Substitutions in a nanobody designed against a Burkholderiales DUF3297 family protein

The starting design was a 118-residue nanobody (VHH), modelled against a DUF3297 family protein from Burkholderiales, which it met through its CDR loops and a stretch of framework. None of the binders described here was made or assayed, and all structures and effects on binding are computed predictions.

Target sequence: MTDTTQRPALPDRLSVHPGPHHVPAVFEHDIGIRFNGQERFDVEEYCVSEGWIKVPAGKTRDRKGRPLLIQLKGQVEAFYK

Starting design: QVQLVESGGGLVQAGGSLRLSCVVSGSTSSYDIMGWYRQAPGKQRELVAAITPFGGEEYVDSVKGRFTISKDNAKKTVYLQMNSLKPEDTADYFCNLGNRRDPGANVWGQGTQVTVSS

The two are predicted to dock like this:
Amino acid sequence: MTDTTQRPALPDRLSVHPGPHHVPAVFEHDIGIRFNGQERFDVEEYCVSEGWIKVPAGKTRDRKGRPLLIQLKGQVEAFYK
Amino acid sequence: QVQLVESGGGLVQAGGSLRLSCVVSGSTSSYDIMGWYRQAPGKQRELVAAITPFGGEEYVDSVKGRFTISKDNAKKTVYLQMNSLKPEDTADYFCNLGNRRDPGANVWGQGTQVTVSS
Repeated sequence: MTDTTQRPALPDRLSVHPGPHHVPAVFEHDIGIRFNGQERFDVEEYCVSEGWIKVPAGKTRDRKGRPLLIQLKGQVEAFYK
Repeated sequence: QVQLVESGGGLVQAGGSLRLSCVVSGSTSSYDIMGWYRQAPGKQRELVAAITPFGGEEYVDSVKGRFTISKDNAKKTVYLQMNSLKPEDTADYFCNLGNRRDPGANVWGQGTQVTVSS
């Protein structure tokens, strides 16, 4: 019996922002992120193997005027909805 | 080029409902927020609702509990379900793609008119 997955596997690391960790094909589907067992909706990047997510620090901006991201360490699960 | 086409506007009586749709053509990979704005005559365009790629939702206070934003990435479509409509919801409604890391990077649709009569 051959089990075929119709959606690409979610990568270990994924960013919503353009760059080396952005994978357009997975964003053709709706994705959820769970952090320490609880779904979060403010995630901008995750890494499952390293155990972190990056989220906005409210409206705080860095020295170049970009929204500041903070890294939270914990257990990460990504899943298709 | 990315294009946004809104639909679903119209005339409805107070208390009624409408569902707006926004179909996106082209790649959305350069944008990290999608939303609905509205503009009534003589007023500035205001945010109504926004949704992030991982499903975060934001609403202006005046529509909380009445409007729901959603998306279907497979259909490249963003929706606004508008319930319990009021005359003050009368406006031209615009779909938007934005980038929170580049505030000047925006794509707008042409708008769809919603008119709520008493």

Residues are numbered sequentially along each chain, not by an antibody scheme. In CDR1, Ser29 rested on target Pro24, while Asp32 lay against target Val16 and hydrogen-bonded to His17. In CDR2, Thr52 bonded to the backbone of target Phe41, and Pro53 and Phe54 met a group of hydrophobic side chains. In CDR3, Arg100 formed a salt bridge with target Glu44, and Arg101 leaned on target His17. Framework residues Lys71 to Ala74 ran alongside the target segment from Phe27 to Asp30. Each mutant carried one substitution in the running best, which at first was the starting design.

Mutant 1. F54K was checked in silico and looked like a severe downgrade. Binder Phe54 had nestled among target Leu14, Val16, Phe27, Ile31, Ile33, Val43 and Tyr46, and with lysine there the complex could not be modelled reliably. Replacing the ring probably removed extensive nonpolar contact and offered the pocket a charge that would be costly to bury.

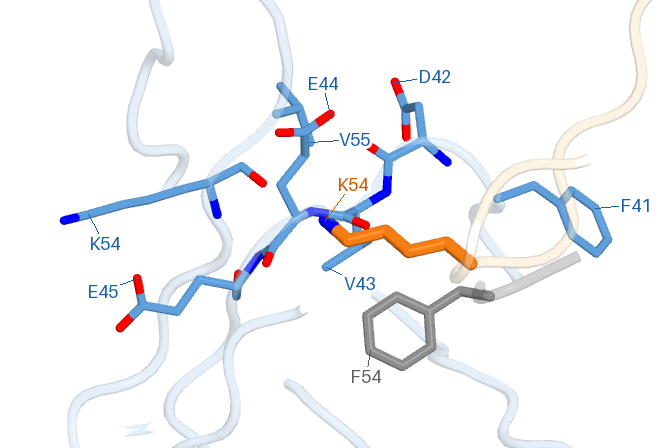
F54K laid onto the earlier design's pose, with the old side chain in gray, the new one in orange and target residues, including Phe41, Val43 and Glu44, in blue. These views use one predicted model apiece and draw its polar contacts as dashes; the text goes by what most predictions agree on, which may be fewer bonds.

Mutant 2. R101H made predicted binding little different. Binder Arg101 had lain against target His17, close to the like charge of target Arg66. Histidine kept the His17 contact, added a hydrogen bond to it and reached target Pro67, but these additions brought no net benefit, and the starting design was retained.

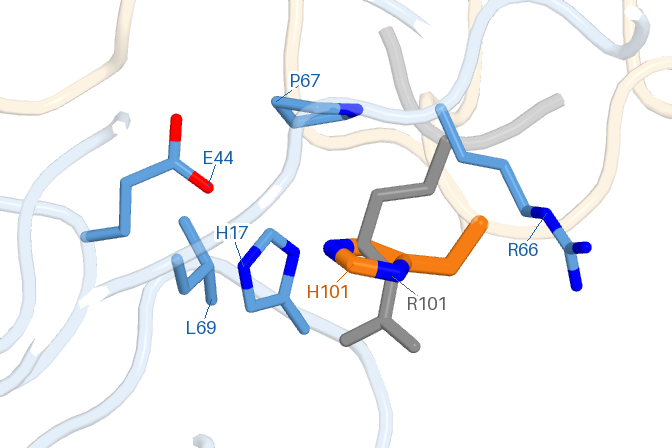
R101H beside target His17, Arg66 and Pro67.

Mutant 3. The effect of R101Y was to raise predicted affinity greatly. Tyrosine lay against both His17 and Arg66 of the target, although binder Thr52 lost its hydrogen bond to target Phe41. Exchanging repulsion from Arg66 for direct contact with it may explain the gain, since histidine, also largely neutral, had neither made that contact nor helped. R101Y was carried forward.

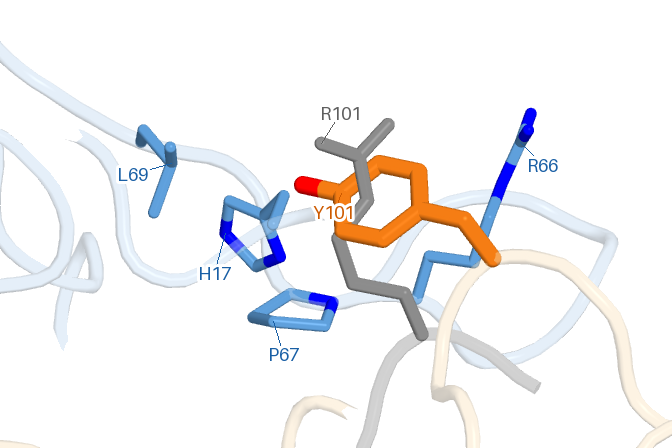
R101Y with target His17, Arg66, Pro67 and Leu69.

Mutant 4. N106E, when placed in the running best, left computed binding about where it was. Neither asparagine nor glutamate at this CDR3 position made a lasting contact with the target, so the added charge presumably had little to act on. The substitution was not kept.

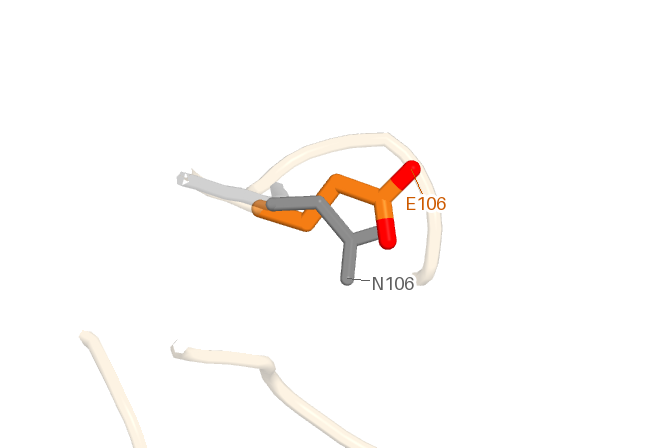
N106E, with no target residue near enough to be drawn.

Mutant 5. Relative to the running best, T52M made the nanobody a poorer predicted binder. Thr52 by now only grazed target Phe41 and Glu44, and the longer methionine found no stable partner. Binder Asp32 also lost its packing against target Val16 and His17, as did binder Arg100 against target Pro67, suggesting that a change in CDR2 had unsettled the other loops.

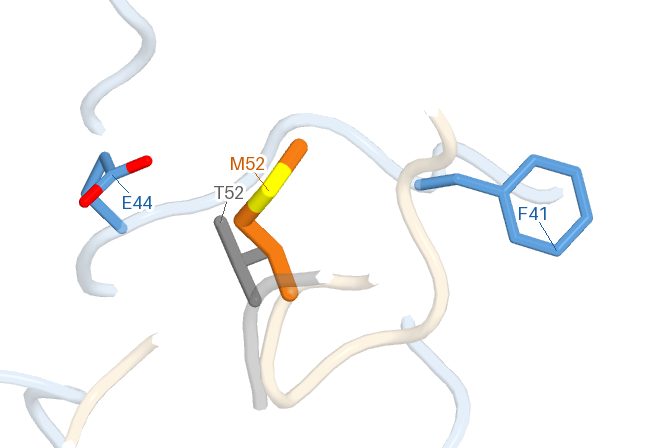
T52M near target Phe41 and Glu44.

Mutant 6. For the G56T mutant, the modelled strength of binding shrank sharply. In the running best, Gly56 of CDR2 made a main-chain hydrogen bond with the backbone of target Phe41; with threonine, no dependable binding arrangement emerged. A branched side chain may have obstructed the close approach of the backbones or disfavored a loop shape open to glycine.

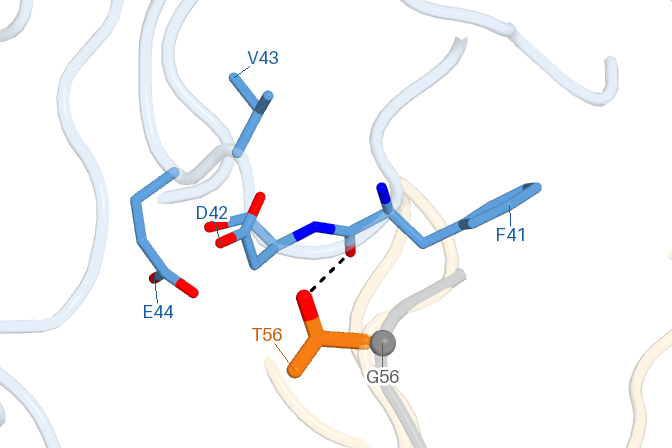
G56T alongside target Phe41, Asp42, Val43 and Glu44.

Mutant 7. Examined in silico, T52N appeared to be a downgrade. Where threonine had only brushed target Phe41 and Glu44, asparagine hydrogen-bonded to Glu44 and to the backbone of target Val43. The contacts did not explain the loss, although new hydrogen bonds need not repay the cost of taking polar groups out of water.

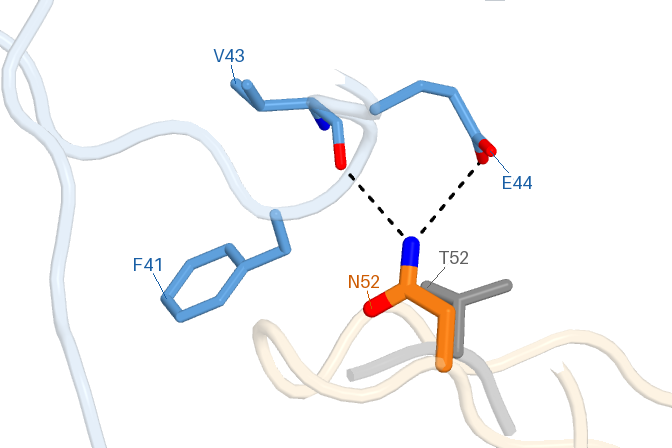
T52N with target Phe41, Val43 and Glu44.

Mutant 8. G55A made predicted binding much weaker. Binder Gly55 had made glancing contact with target Phe41. Alanine touched Phe41 and target Lys81 just as lightly, while binder Asp32 lost its packing against target His17. These small changes hardly accounted for so large an effect, and the CDR2 turn may have depended on backbone angles that glycine adopts most easily.

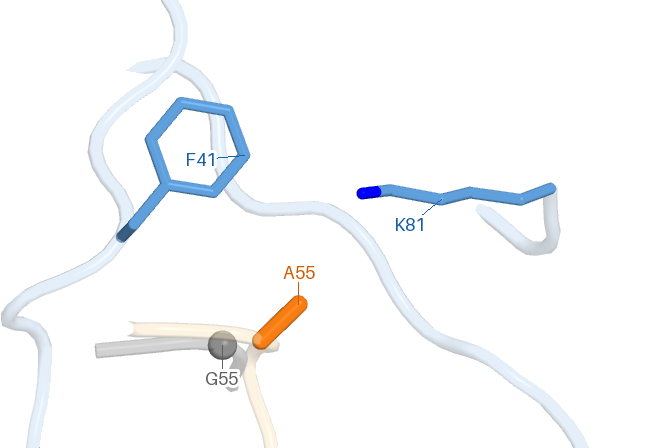
G55A near target Phe41 and Lys81.

Mutant 9. What R100N did to the binder was to lower its expected affinity steeply. Arg100 had paired with target Glu44 and rested against target Pro67, whereas the mutant could not be placed on the target with confidence. Asparagine, short and uncharged, was probably unable to replace either interaction.

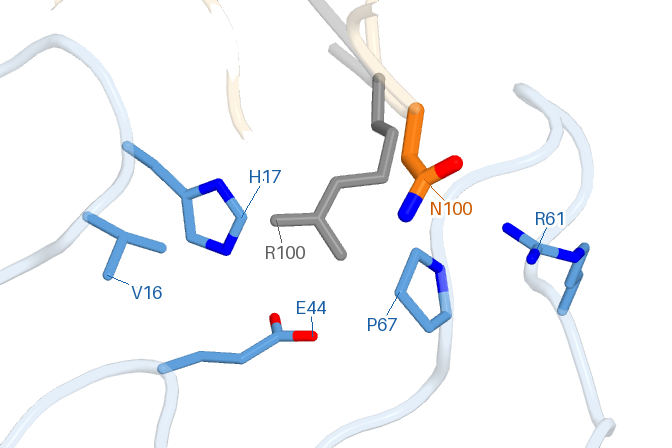
R100N with target residues including His17, Glu44 and Pro67.

Mutant 10. G56V, introduced into the running best, shifted computed binding very unfavorably. As with threonine, the arrangement in which binder Gly56 bonded to the backbone of target Phe41 gave way to an uncertain model. Valine and threonine differ in polarity but share a branched shape, which pointed to bulk or backbone restriction as the likely cause.

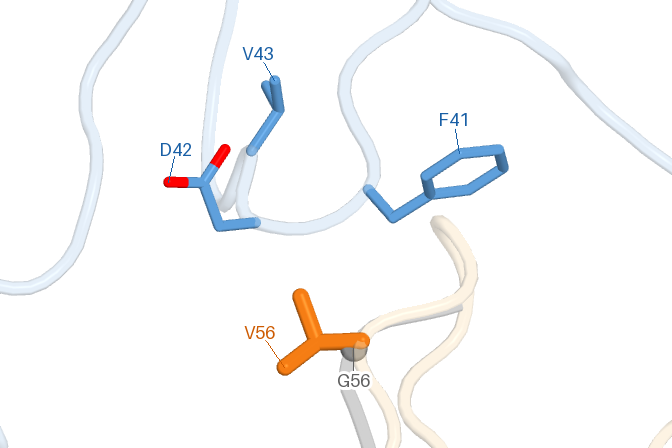
G56V beside target Phe41, Asp42 and Val43.

Mutant 11. Compared with the running best, D32F gave a far poorer binder in the prediction. Aspartate had contacted target Val16 and hydrogen-bonded to His17, whereas phenylalanine lay on target Pro18. Elsewhere, binder Tyr31 met target Phe27, and binder Thr52 and Asn73 gained hydrogen bonds to target Phe41 and Asp30, respectively. However, binder Ser29 left target Pro24, and binder Gly56 lost its backbone bond. The ring seemed to have reseated the nanobody, with the new contacts failing to compensate for the old.

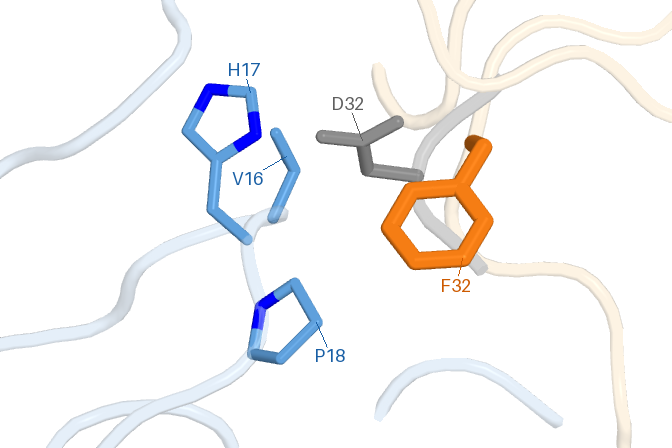
D32F with target Val16, His17 and Pro18.

Mutant 12. With E58K, the predicted strength of binding fell markedly. Glu58 of CDR2 had only skimmed target Arg61, but lysine put a like charge beside it. Binder Asp32 lost its packing against target Val16 and His17, and binder Ala74 its backbone bond to target Glu28. Repulsion at even a marginal contact may thus have disturbed the wider interface.

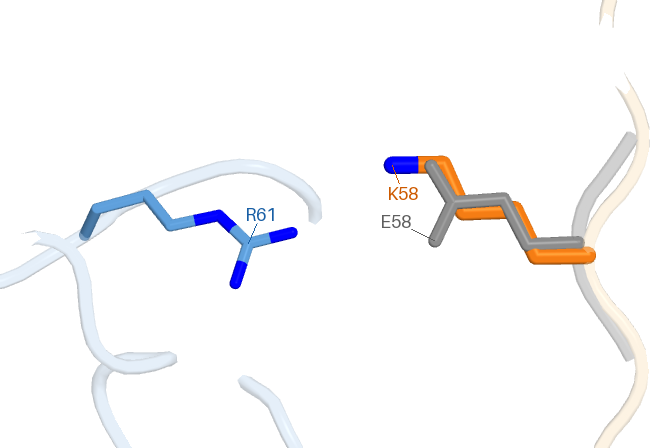
E58K next to target Arg61.

Mutant 13. Y101E, assessed in silico, looked like an even trade. Glutamate lay against target His17 and Arg66 as tyrosine had, so an aromatic ring was apparently not essential. Both residues met Arg66 without bringing a positive charge, and glutamate may have made up in attraction what it lacked in surface. Tyrosine stayed in the running best.

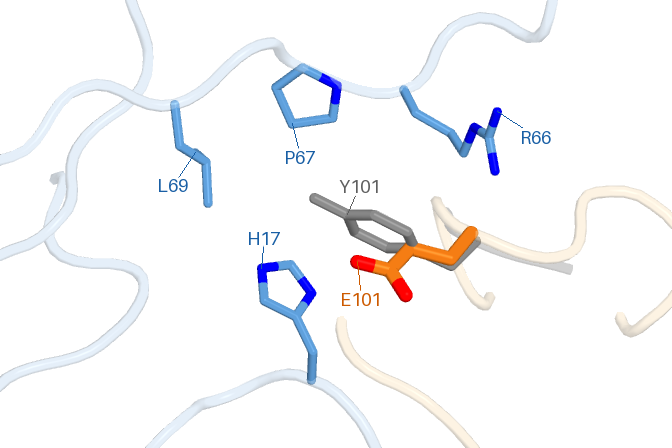
Y101E with target His17, Arg66, Pro67 and Leu69.

Mutant 14. F54Y made modelled binding far weaker. Only a hydroxyl was added to the ring that had sat among target Leu14, Phe27, Ile31 and their neighbors, yet no convincing complex was obtained. Together with F54K, this suggested a closely fitting hydrophobic pocket with little tolerance for a polar group.

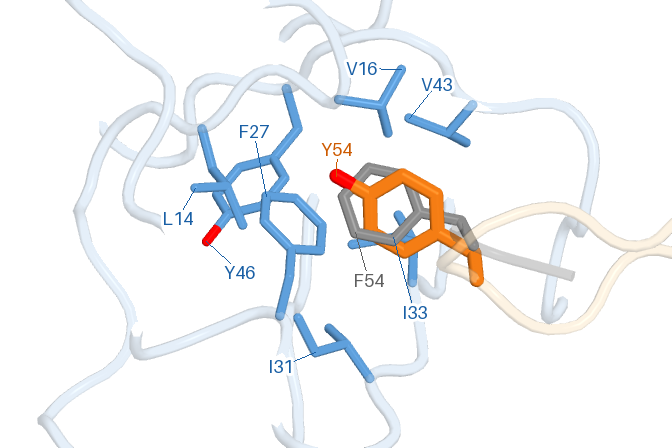
F54Y amid target Leu14, Val16, Phe27, Ile31, Ile33, Val43 and Tyr46.

Mutant 15. The consequence of N99Y was a large drop in predicted affinity. Asn99 of CDR3 had scarcely reached target Pro18, and tyrosine pressed against both Pro18 and His17. At the same time, binder Asp32 lost contact with target Val16, and binder Arg100 with target Pro67. The larger residue probably won its contacts at the expense of its neighbors.

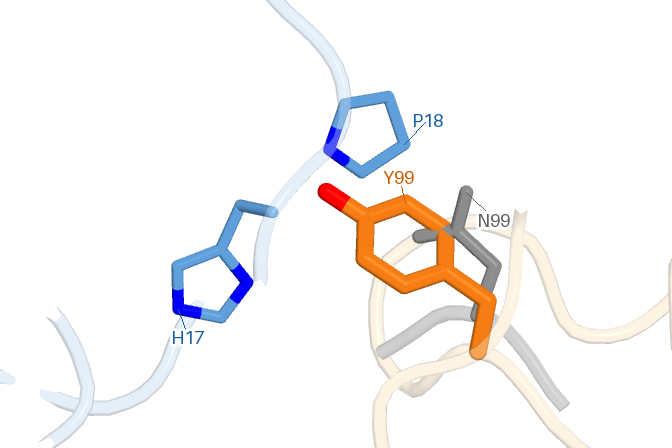
N99Y beside target His17 and Pro18.

Mutant 16. N106D, when made in the running best, left expected binding essentially unchanged. Aspartate, like asparagine and glutamate, had no persistent target partner here. A hydrogen bond appeared between the backbone of binder Ser29 and target His22 without evident benefit, and Asn106 was retained.

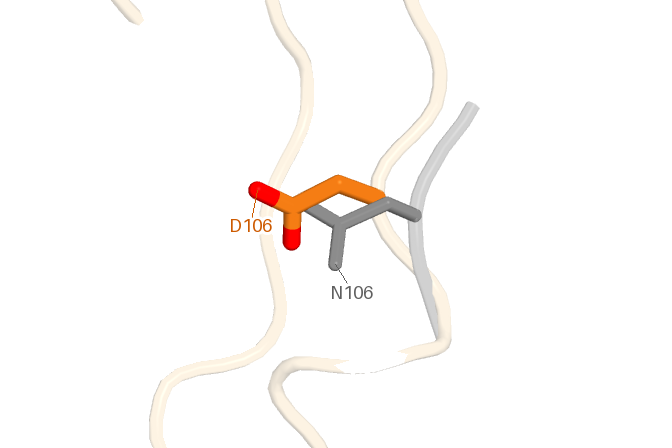
N106D, with no target residue within drawing distance.

Mutant 17. Relative to the running best, R100K made the nanobody a much poorer predicted binder. Lysine preserved the salt bridge with target Glu44 but lost the contact with target Pro67, while binder Thr52 regained its bond to target Phe41. Read with R100N, this implied that charge alone was insufficient and that the reach and broad guanidinium group of arginine mattered.

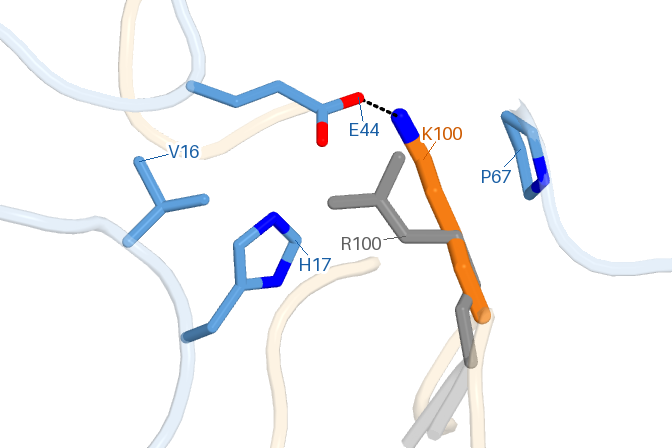
R100K with target Val16, His17, Glu44 and Pro67.

Mutant 18. For the P53R mutant, computed binding strength diminished greatly. Arginine kept proline's contacts with target Val16 and Phe27 and extended to target His22, which also gained a hydrogen bond with the backbone of binder Ser29. These contacts gave no reason for the decline, though a bulky, charged residue may have been ill suited to the rim of the hydrophobic pocket.

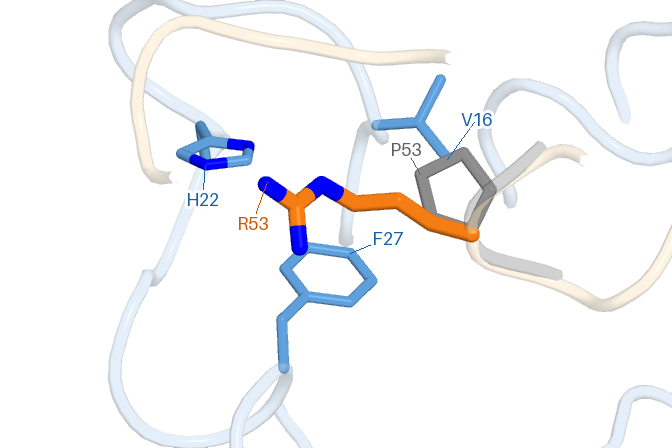
P53R near target Val16, His22 and Phe27.

Mutant 19. P53G was evaluated in silico and looked like an upgrade. Glycine only brushed target Val16 and Phe27, on which proline had rested, but binder Phe54 gained contact with target Glu44, and binder Asn73 with target Phe27. A small, flexible residue may have let these side chains settle closer in a way that neither proline nor arginine allowed. P53G was carried forward.

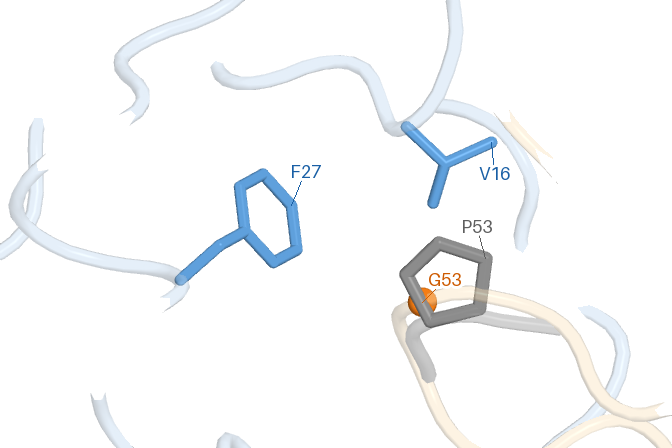
P53G near target Val16 and Phe27.

The best design overall combined R101Y and P53G. It was predicted to bind far better than the starting design, and its interface was modelled with confidence.

Final design: QVQLVESGGGLVQAGGSLRLSCVVSGSTSSYDIMGWYRQAPGKQRELVAAITGFGGEEYVDSVKGRFTISKDNAKKTVYLQMNSLKPEDTADYFCNLGNRYDPGANVWGQGTQVTVSS

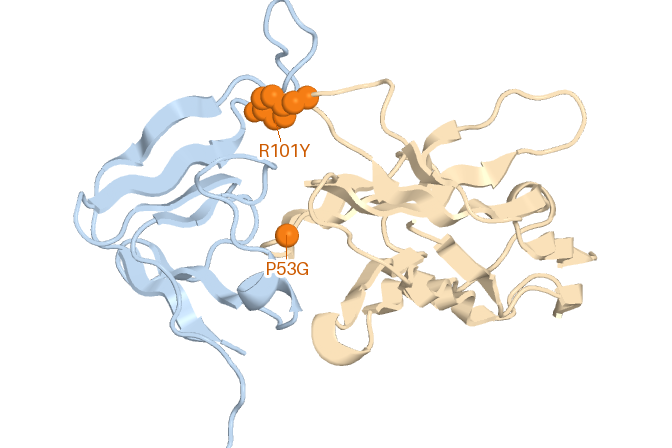
The whole final complex, with the target in pale blue, the binder in pale orange and the substitutions P53G and R101Y as orange spheres.

Against this target, the predictions favored phenylalanine at binder position 54, filling the hydrophobic pocket around target Val16, Phe27 and Val43. They favored glycine around it at positions 53, 55 and 56, the last bonding to the backbone of target Phe41, and threonine over methionine or asparagine at 52. Elsewhere in the binder they favored aspartate at 32 for target His17 and arginine at 100 for target Glu44 and Pro67. Position 101 did best with tyrosine or glutamate against target His17 and Arg66; in the final design, tyrosine also bonded to the backbone of Pro67. The framework supplied a salt bridge from Lys71 to target Asp30 and hydrogen bonds from Asn73 and Ala74, but these positions were never varied.

The predictions disfavored lysine or tyrosine in the pocket, larger side chains around it in CDR2, aromatic bulk at binder positions 32 and 99, positive charge facing target Arg61 or Arg66, and even the conservative exchange of Arg100 for lysine. Acidic residues at binder position 106 made little difference. Added contacts were a poor guide on their own, since several mutants gained them and were still predicted to bind more weakly.